# Substitutions in an antibody Fv against YhbY

The target is the ribosome assembly RNA-binding protein YhbY, from a gammaproteobacterium: MPSTQPPQQQPQEKPNPREAKRMRAIGHKLHPLVIVGDKGASDAVLAELDRALTDHELIKVRVNLPREERVAELQRLKERSGAHIVQATGRVALLLRKARKPKAHLSNLLREF

The starting binder is an antibody Fv with heavy and light variable domains: VH: EVQLQQSGAELVKPGASVKLSCTASGFTISDYFMHWVKQRPEKGLEWIGRIQVDKDEMKYDPKFQDKATITADTSSNTAYLQLSSLTSEDTAVYYCAGQEGLGLAYWGQGTTLTVSS VL: DIQMTQSPASLSASVGETVTITCRASGNIFIDLAWYQQKQGKSPQLLVYNINSPVDGVPSRFSGSGSGTQYSLKINSLQPEDFGSYYCQHSFYAPRTFGGGTKLEIK

Folding the sequences together gives this model.
Amino acid sequence: MPSTQPPQQQPQEKPNPREAKRMRAIGHKLHPLVIVGDKGASDAVLAELDRALTDHELIKVRVNLPREERVAELQRLKERSGAHIVQATGRVALLLRKARKPKAHLSNLLREF
Amino acid sequence: EVQLQQSGAELVKPGASVKLSCTASGFTISDYFMHWVKQRPEKGLEWIGRIQVDKDEMKYDPKFQDKATITADTSSNTAYLQLSSLTSEDTAVYYCAGQEGLGLAYWGQGTTLTVSS
Amino acid sequence: DIQMTQSPASLSASVGETVTITCRASGNIFIDLAWYQQKQGKSPQLLVYNINSPVDGVPSRFSGSGSGTQYSLKINSLQPEDFGSYYCQHSFYAPRTFGGGTKLEIK
Repeated sequence: MPSTQPPQQQPQEKPNPREAKRMRAIGHKLHPLVIVGDKGASDAVLAELDRALTDHELIKVRVNLPREERVAELQRLKERSGAHIVQATGRVALLLRKARKPKAHLSNLLREF
Repeated sequence: EVQLQQSGAELVKPGASVKLSCTASGFTISDYFMHWVKQRPEKGLEWIGRIQVDKDEMKYDPKFQDKATITADTSSNTAYLQLSSLTSEDTAVYYCAGQEGLGLAYWGQGTTLTVSS
Repeated sequence: DIQMTQSPASLSASVGETVTITCRASGNIFIDLAWYQQKQGKSPQLLVYNINSPVDGVPSRFSGSGSGTQYSLKINSLQPEDFGSYYCQHSFYAPRTFGGGTKLEIK
């Protein structure tokens, strides 16, 4: 049976500074997995985001919107998914939602680089 | 309940090859990274490499790149370490380990390999 | 490749004493530092992961810490079952190198 995550690591818990730095380093190696088009995230895209966060915990998303609309859309993605925004640069953002029982072979937090 | 059962001790001649096995019970290896670790007599632990079993994707310490081959068989829930062109430097105990979180949480009992002319 | 410099290589101590084992990483390893205990003739066992998170069942007298690139395992009030060898390991970058080990002996 796969083991559970450490007790203090909650799905919505904010990463501490050292963890956040680690996640940004991982993010440098990631490619966008979820693409939000010029009309914003549809219900289908939000479902894809939820699946991606469930499987991988840390993902990169691309938001193909003008700058001012990108900020609002990222906030909407955060609110709808329950993810934390670890980093946002240009049209990409790094989103985090830790699982209580992560899939070891899928999680981007559980591999070496 | 988790167990990693390794194959028995091996005595082999220089220049030969050997294939060590590690059979898991209590978990399915295709959901995990499986690692191999070397420990020479009176020496520390050396990480050899690991396999991501579901993707058949390996990473090795460069020191072992031309020495070790890690494979797995999901049908038998078994990971393998093949060592080639054996020399006395390969005389050691070899451990398999299962990764949980970021740590090596499960360890086999070790297999002693002796390379002797 | 990241090198882990573990010290001391060996340490003699009495039951009831407090000891500290250290590892220094040659580069940034974030939170990716674990400690293992290996008793004579046995397999290693994971004690602490993510710098300071003990594995379930590990006695509270074991504690991990770290600042910058330096990490420590402290064992308060040593018990007879604590003697053996200890290894740190980093895991953010491959290869996932172990420290050289610390052999903790009675007296």

The site has two parts. The light chain faces a basic helix carrying target Arg18, Lys21, Arg22 and Ala25. The heavy chain meets target His105, Leu110 and Arg111, and both chains converge on the target's last residues, Glu112 and Phe113. Numbering is sequential along each chain, rather than by an antibody scheme.

Every structure and binding outcome here is a computational prediction, with nothing measured.

## Round 1: heavy S30T, light S53K

Heavy Ser30 in CDR-H1 only grazes target His105, and light Ser53 in CDR-L2 has no stable contact. What this pair does, basically, is boost predicted binding, so both substitutions carry forward. Thr30 still grazes His105 and Lys53 finds no steady partner, leaving the gain unexplained by contacts.

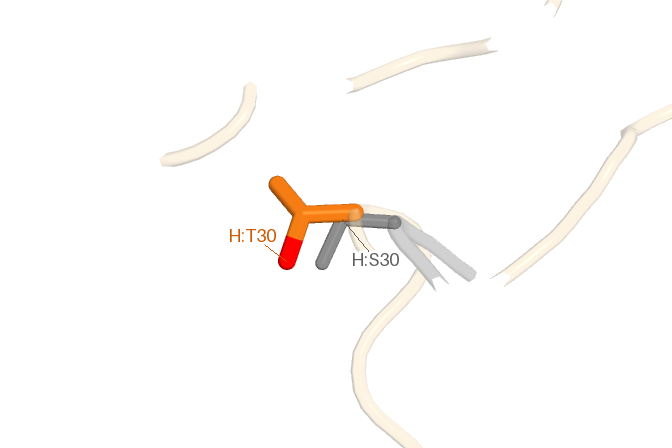
Heavy S30T, with no target residue near enough to draw; close-ups show old side chains in gray, new ones in orange and target residues in blue. Here and below, any dashes link polar atoms that lie close in one sampled model; some don't hold up in repeat predictions, and the text doesn't count them.

## Round 2: heavy D54E and G101L, light S91N and Y93H

Heavy Asp54 in CDR-H2 rests against target His105, and heavy Gly101 in CDR-H3 brushes Leu110. In CDR-L3, light Ser91 skims target Glu112, and Tyr93 skims Glu112 and Phe113. Quick pass on these four: they seem to hurt predicted binding badly, and are dropped.

Glu54 gains a hydrogen bond to His105 and Leu101 reaches target Pro102, but light Ala94 loses its backbone hydrogen bond to Phe113. The new contacts may come at the cost of CDR-L3's fit.

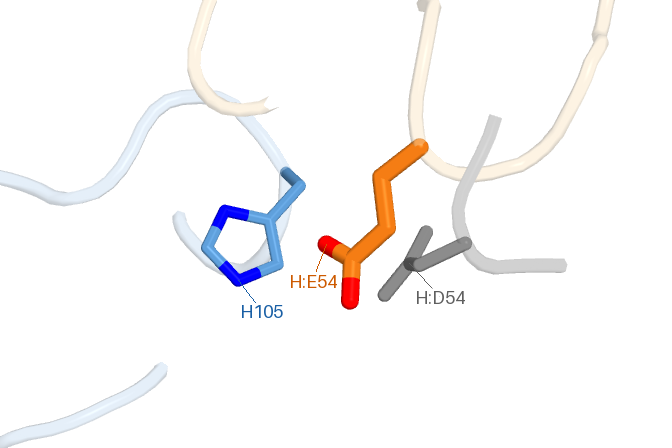
Heavy D54E beside target His105.

## Round 3: light F30S and I51M

Light Phe30 in CDR-L1 covers target Lys21, Arg22 and Ala25, while light Ile51 in CDR-L2 leans on Arg18. Were the binder to take on both substitutions, the predicted result would be a large loss of binding, so neither stays.

The variant has no reliable placement on the target. Serine probably cannot replace a ring lying across the hydrocarbon stems of lysine and arginine, though Met51 may contribute.

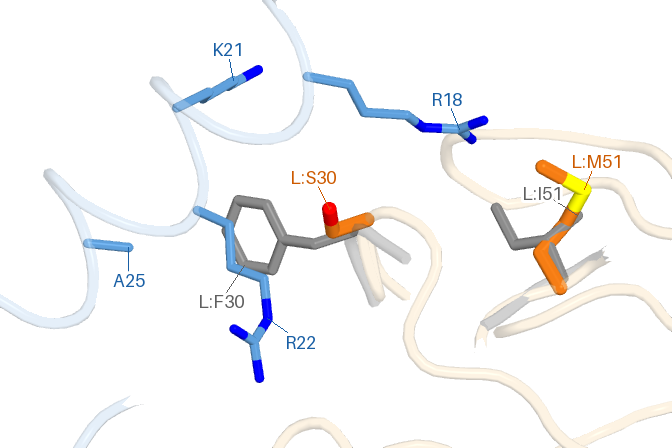
Light F30S and I51M laid onto the earlier pose, with target Arg18, Lys21, Arg22 and Ala25.

## Round 4: heavy D54A, G101T and L102K, light R96Y

Heavy Asp54 contacts target His105, Gly101 grazes Leu110, and Leu102 sits against Leu110. Light Arg96 in CDR-L3 forms a salt bridge with target Glu112. What this set does is sharply reduce predicted binding, and it is discarded.

No convincing complex emerges. Removing a salt bridge and putting charge into a leucine pairing are both plausible causes.

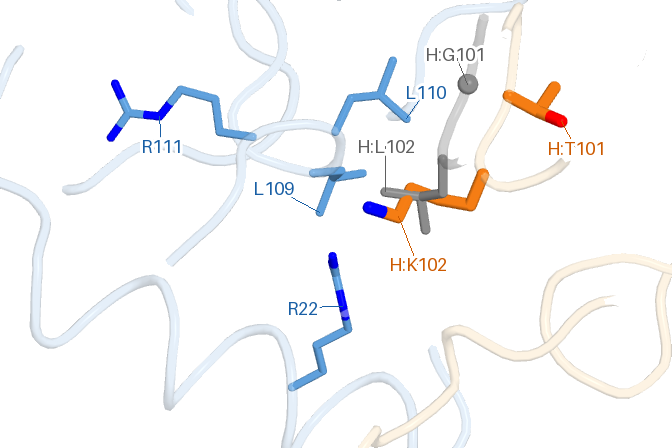
Heavy L102K and G101T near target Arg22, Leu109, Leu110 and Arg111.

## Round 5: light D32E and S91I

Light Asp32 in CDR-L1 sits against target Arg22 and forms a salt bridge with it, while light Ser91 just reaches Glu112. Quick pass: the pair seems to hurt modelled binding severely, so it goes.

The binding geometry becomes uncertain. Glutamate keeps the charge, so its extra length or the bulk of Ile91 may be too much for the space.

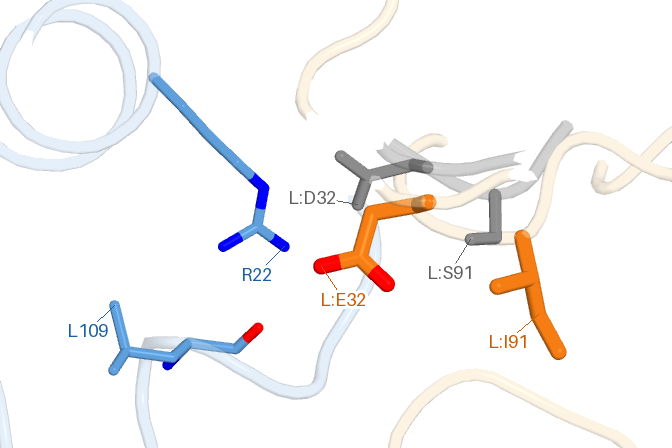
Light D32E and S91I laid onto the earlier pose, with target Arg22 and Leu109.

## Round 6: heavy Q52N, light I31Y, D32W and F92K

Heavy Gln52 hydrogen-bonds to the backbone of target His105. Light Ile31 contacts target Arg18 and Arg22, and Asp32 pairs with Arg22. Light Phe92 lies against Arg22 and Ile26 and makes a backbone hydrogen bond with Phe113. With all four substitutions, the expected result is a major loss of binding, and none is kept.

There is no dependable pose to inspect. Arg22 loses its acidic partner and gets a lysine nearby, which is likely unfavorable.

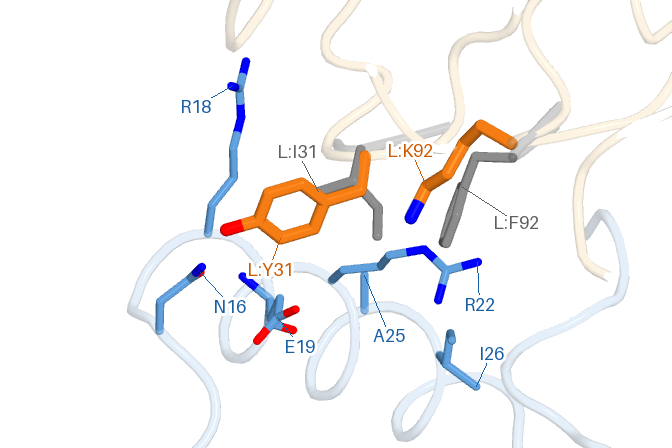
Light I31Y and F92K laid onto the earlier pose, with target Asn16, Arg18, Glu19, Arg22, Ala25 and Ile26.

## Round 7: light F30I and Y93K

Light Phe30 spans target Lys21, Arg22 and Ala25, while light Tyr93 lightly touches Glu112 and Phe113. What these two do is reduce predicted binding, so both revert.

Ile30 holds only Arg22, and Lys93 stays peripheral. Heavy Asp31 gains contacts with target Lys103 and Ala104, but heavy Gln52 loses its hydrogen bond to His105. Thinner coverage of the helix is a reasonable suspect.

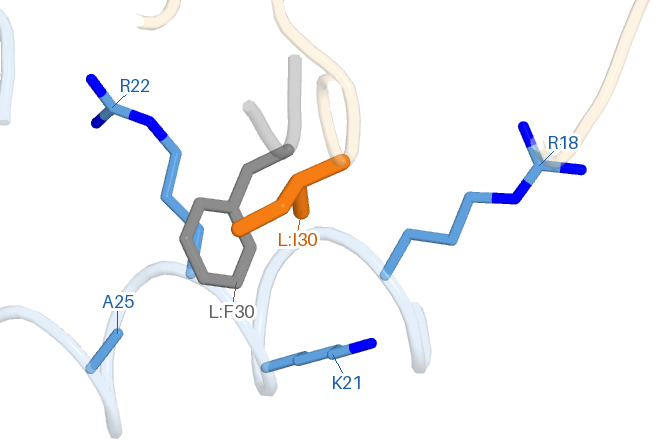
Light F30I with target Arg18, Lys21, Arg22 and Ala25.

## Round 8: light N28D and D32W

In CDR-L1, light Asn28 brushes target Lys21, and Asp32 makes the Arg22 salt bridge. Quick pass: this seems to hurt predicted binding heavily, and is set aside.

Again the Fv cannot be placed with confidence. Both variants containing Trp32 behave this way, suggesting that a bulky neutral ring is a poor stand-in for this aspartate.

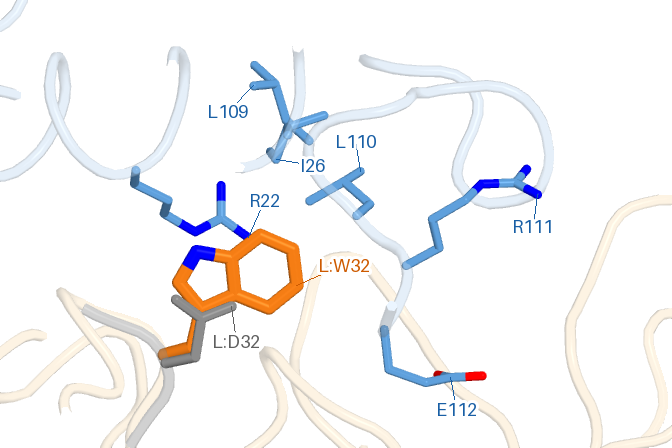
Light D32W laid onto the earlier pose, with target Arg22, Ile26, Leu109, Leu110, Arg111 and Glu112.

## Round 9: heavy Q52E, light I51A

Heavy Gln52 in CDR-H2 bonds to the target His105 backbone, and light Ile51 rests on Arg18. Were the binder to take on this pair, the computed result would be a loss of binding, so the best design so far stands.

Glu52 forms a salt bridge with target Arg111. However, Ala51 hardly reaches Arg18, and light Ile31 and Phe92 both come off Arg22. The looser hold on the helix may outweigh the new charge pair.

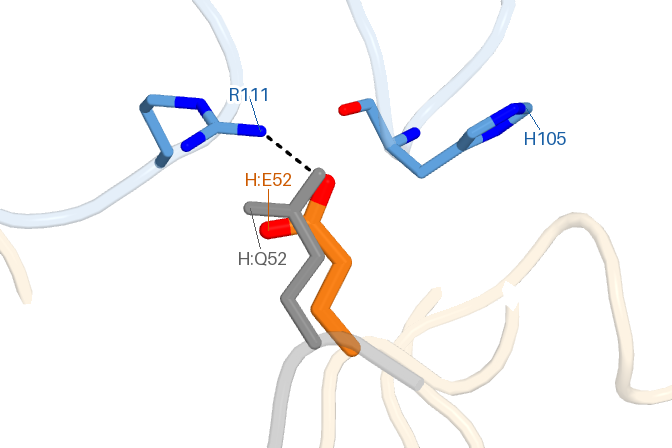
Heavy Q52E with target His105 and Arg111.

## Round 10: light Y93I and A94N

Light Tyr93 skims target Glu112 and Phe113, and light Ala94 shares a backbone hydrogen bond with Phe113. What this pair does is cut predicted binding steeply, and it is dropped.

No trustworthy pose results. Side chains influence loop shape, so these may disturb how the CDR-L3 backbone meets the target's tail.

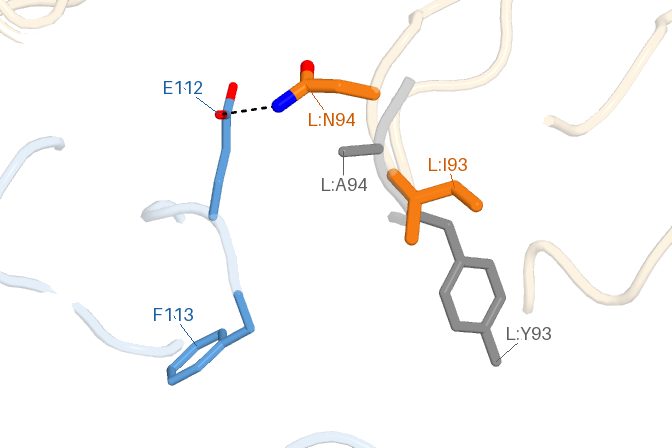
Light A94N and Y93I with target Glu112 and Phe113.

## Round 11: heavy G101V and L102K, light I51A and S91H

Heavy Gly101 and Leu102 face target Leu110, with the leucine making the firmer contact. Light Ile51 meets target Arg18, and Ser91 grazes Glu112. Quick pass: modelled binding seems to suffer greatly, so nothing carries over.

The complex is too uncertain to read. Lys102 again replaces a hydrophobic contact with a charge, but any of the four could contribute.

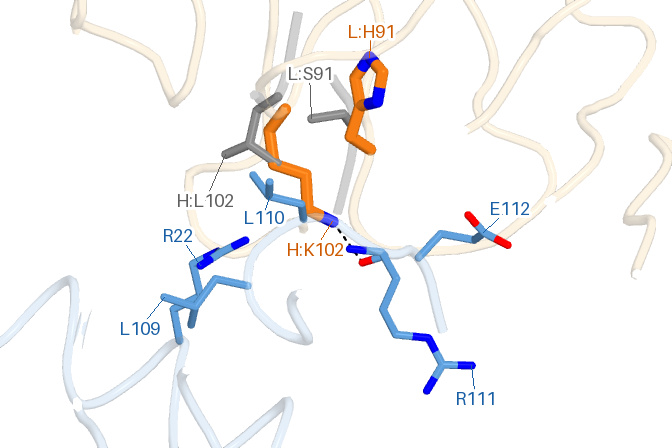
Heavy L102K and light S91H with target Arg22, Leu109, Leu110, Arg111 and Glu112.

## Round 12: heavy Y32M, D54E and L102E, light S91N

Heavy Tyr32 brushes target His105, Asp54 sits against it, and Leu102 contacts Leu110. Light Ser91 skims target Glu112. Taking on these four would bring a large predicted loss of binding, and they are rejected.

Met32 has no steady contact, Glu54 only grazes His105, and Asn91 remains marginal. Glu102 still lies against Leu110, where a carboxylate probably pays a price for shedding water.

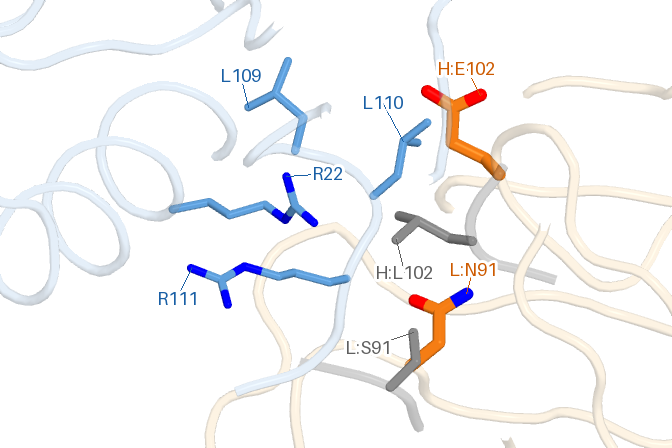
Heavy L102E and light S91N with target Arg22, Leu109, Leu110 and Arg111.

## Round 13: heavy F33H, light I31L

Heavy Phe33 in CDR-H1 lies against target Arg111, and light Ile31 against Arg18 and Arg22. What the two substitutions do is lower predicted binding, so neither is retained.

His33 contacts target His105 instead of Arg111, while Leu31 keeps both arginines and adds Glu19. Losing the aromatic contact with Arg111 looks the likelier cause, though it is not tested alone.

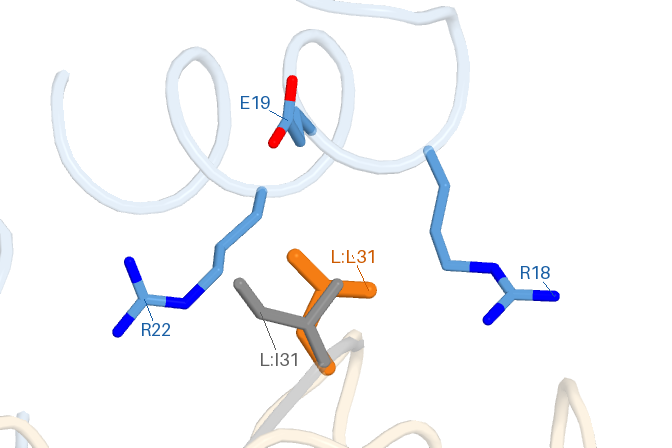
Light I31L with target Arg18, Glu19 and Arg22.

## Round 14: light N28E and V55A

Light Asn28 only brushes target Lys21, and light Val55 in CDR-L2 has no stable contact. Quick pass: these seem to help predicted binding, and both join the best design so far.

Glu28 forms a salt bridge with Lys21, while Ala55 still has no partner. An added acid suits this basic helix and is the likely explanation, although Ala55 could act indirectly.

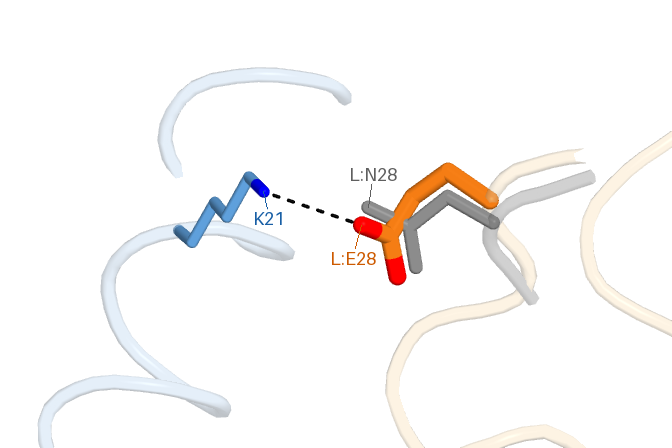
Light N28E with target Lys21.

## Round 15: heavy Q52E, E100F and G101T, light Y93K

Heavy Gln52 now hydrogen-bonds to target Arg111 and the His105 backbone. Heavy Glu100 has no steady contact, Gly101 grazes target Leu110, and light Tyr93 skims Glu112 and Phe113. Were the binder to take on all four, the predicted result would be an improvement in binding, so they carry forward.

Glu52 pairs with Arg111, Phe100 brushes target Ala104 and Leu110, Thr101 still grazes Leu110, and Lys93 settles against Phe113. Heavy Asp31 gains a salt bridge to target Lys103 and a backbone bond to Ala104, while heavy Lys59 lets go of Glu112 and light Phe92 leaves Arg22.

The added charge pairs may help. But Q52E, G101T and Y93K each appear in an earlier losing variant, so context matters and the credit belongs to the combination.

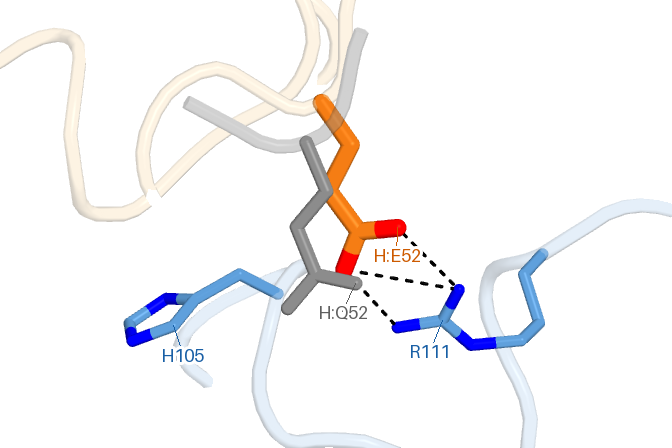
Heavy Q52E with target His105 and Arg111.

## Round 16: heavy R50H and D54T, light I31Y and S91K

Heavy Arg50 in CDR-H2 forms a salt bridge with target Glu112, and Asp54 contacts His105. Light Ile31 lies on target Arg18, Glu19 and Arg22, and Ser91 skims Glu112. What this set does is drastically reduce predicted binding, and it is discarded.

The placement is unreliable. Histidine, shorter and mostly neutral, probably cannot maintain the salt bridge, and the larger light-chain residues may add crowding.

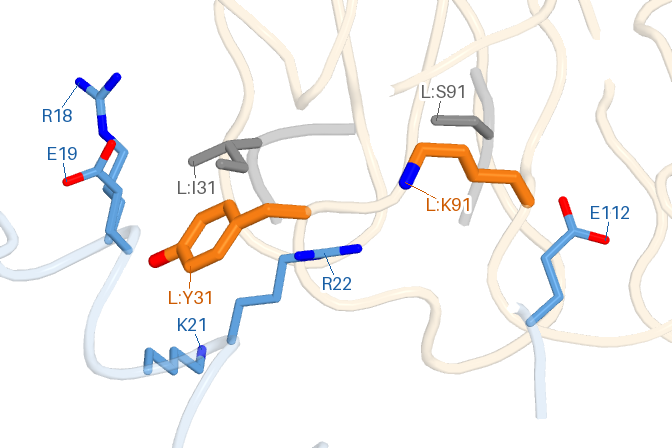
Light I31Y and S91K with target Arg18, Glu19, Lys21, Arg22 and Glu112.

## Round 17: light F30L and N52D

Light Phe30 now touches target Lys21, Arg22, Ala25 and Phe113, while light Asn52 in CDR-L2 has no stable contact. Quick pass: the pair seems binding-neutral in the prediction, so the best design so far stays.

Leu30 keeps all those partners except Ala25, and Asp52 finds none. Leucine apparently preserves enough coverage here, suggesting that hydrophobic reach matters more than the ring itself.

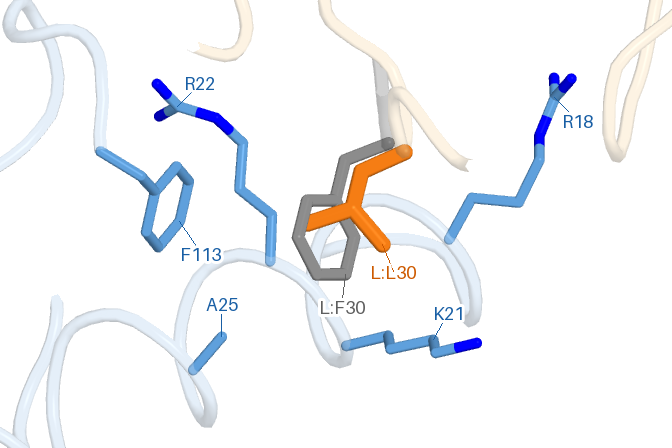
Light F30L with target Arg18, Lys21, Arg22, Ala25 and Phe113.

## Round 18: heavy D31E and L102R, light S91D and K93E

Heavy Asp31 pairs with target Lys103 and hydrogen-bonds to Ala104 and His105, and Leu102 contacts Leu110. Light Ser91 grazes target Glu112, and Lys93 rests on Phe113. Adopting these would mean a large expected loss of binding, so they are left out.

Glu31 preserves the aspartate's contacts. Arg102 still meets Leu110 but brings positive charge near target Arg22, Glu93 moves against the likewise acidic Glu112, and Asp91 has no steady contact. Heavy Glu52 also loses its salt bridge. Poorly placed charges plausibly contribute.

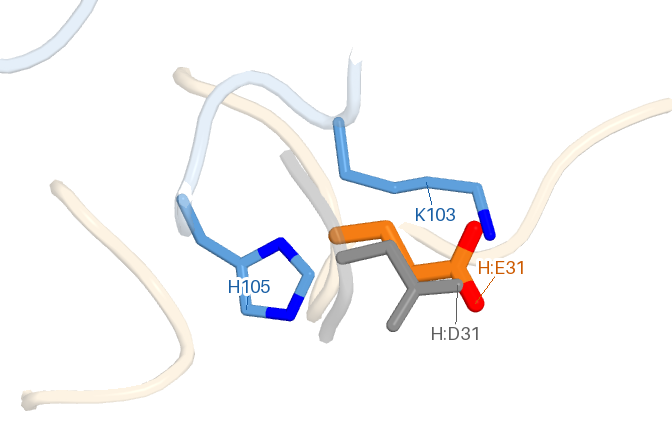
Heavy D31E with target Lys103 and His105.

## What this target wants from a binder

The best design overall comes from round 15 and carries heavy S30T, Q52E, E100F and G101T with light N28E, S53K, V55A and Y93K. Its interface is confidently modelled, and its predicted binding is far better than the starting design's.

The final sequence is: VH: EVQLQQSGAELVKPGASVKLSCTASGFTITDYFMHWVKQRPEKGLEWIGRIEVDKDEMKYDPKFQDKATITADTSSNTAYLQLSSLTSEDTAVYYCAGQFTLGLAYWGQGTTLTVSS VL: DIQMTQSPASLSASVGETVTITCRASGEIFIDLAWYQQKQGKSPQLLVYNINKPADGVPSRFSGSGSGTQYSLKINSLQPEDFGSYYCQHSFKAPRTFGGGTKLEIK

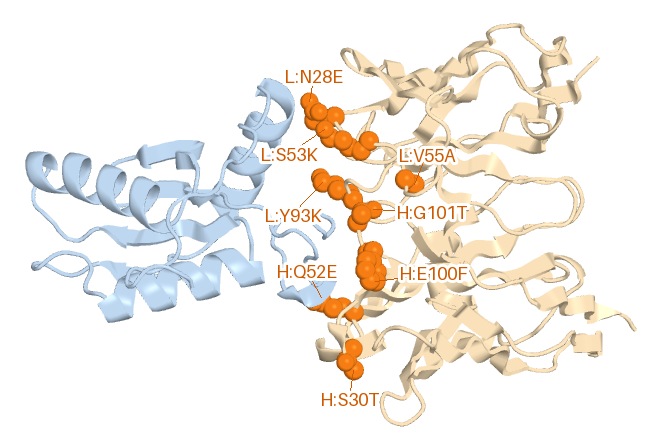
The whole final complex, with the target pale blue, the binder pale orange and side chains that differ from the start as orange spheres.

Along the basic helix, the predictions favor acids alongside hydrophobic cover. Light Glu28 pairs with target Lys21 and light Asp32 with Arg22, while light Ile31, Ile51 and Phe30 lie over the long side chains. Leucine appears tolerable at light 30.

On the target's final stretch, they favor heavy Asp31 at Lys103 through His105, heavy Asp54 at His105, and heavy Phe33 and Glu52 at Arg111. Target Leu110 takes hydrophobic heavy Leu102 and a backbone hydrogen bond from heavy Gln99. Target Glu112 pairs with heavy Arg50 and light Arg96, and light Phe92 and Lys93 hold Phe113.

The predictions disfavor charge of either sign at heavy 102, trimming light Phe30 or Ile51 to a small residue, and replacing light Asp32, heavy Asp54 or either arginine at Glu112. They also favor keeping small Ser91 in the light chain: it makes little contact, yet every variant replacing it fares far worse. Since all substitutions come in groups, these preferences are inferences from recurring patterns.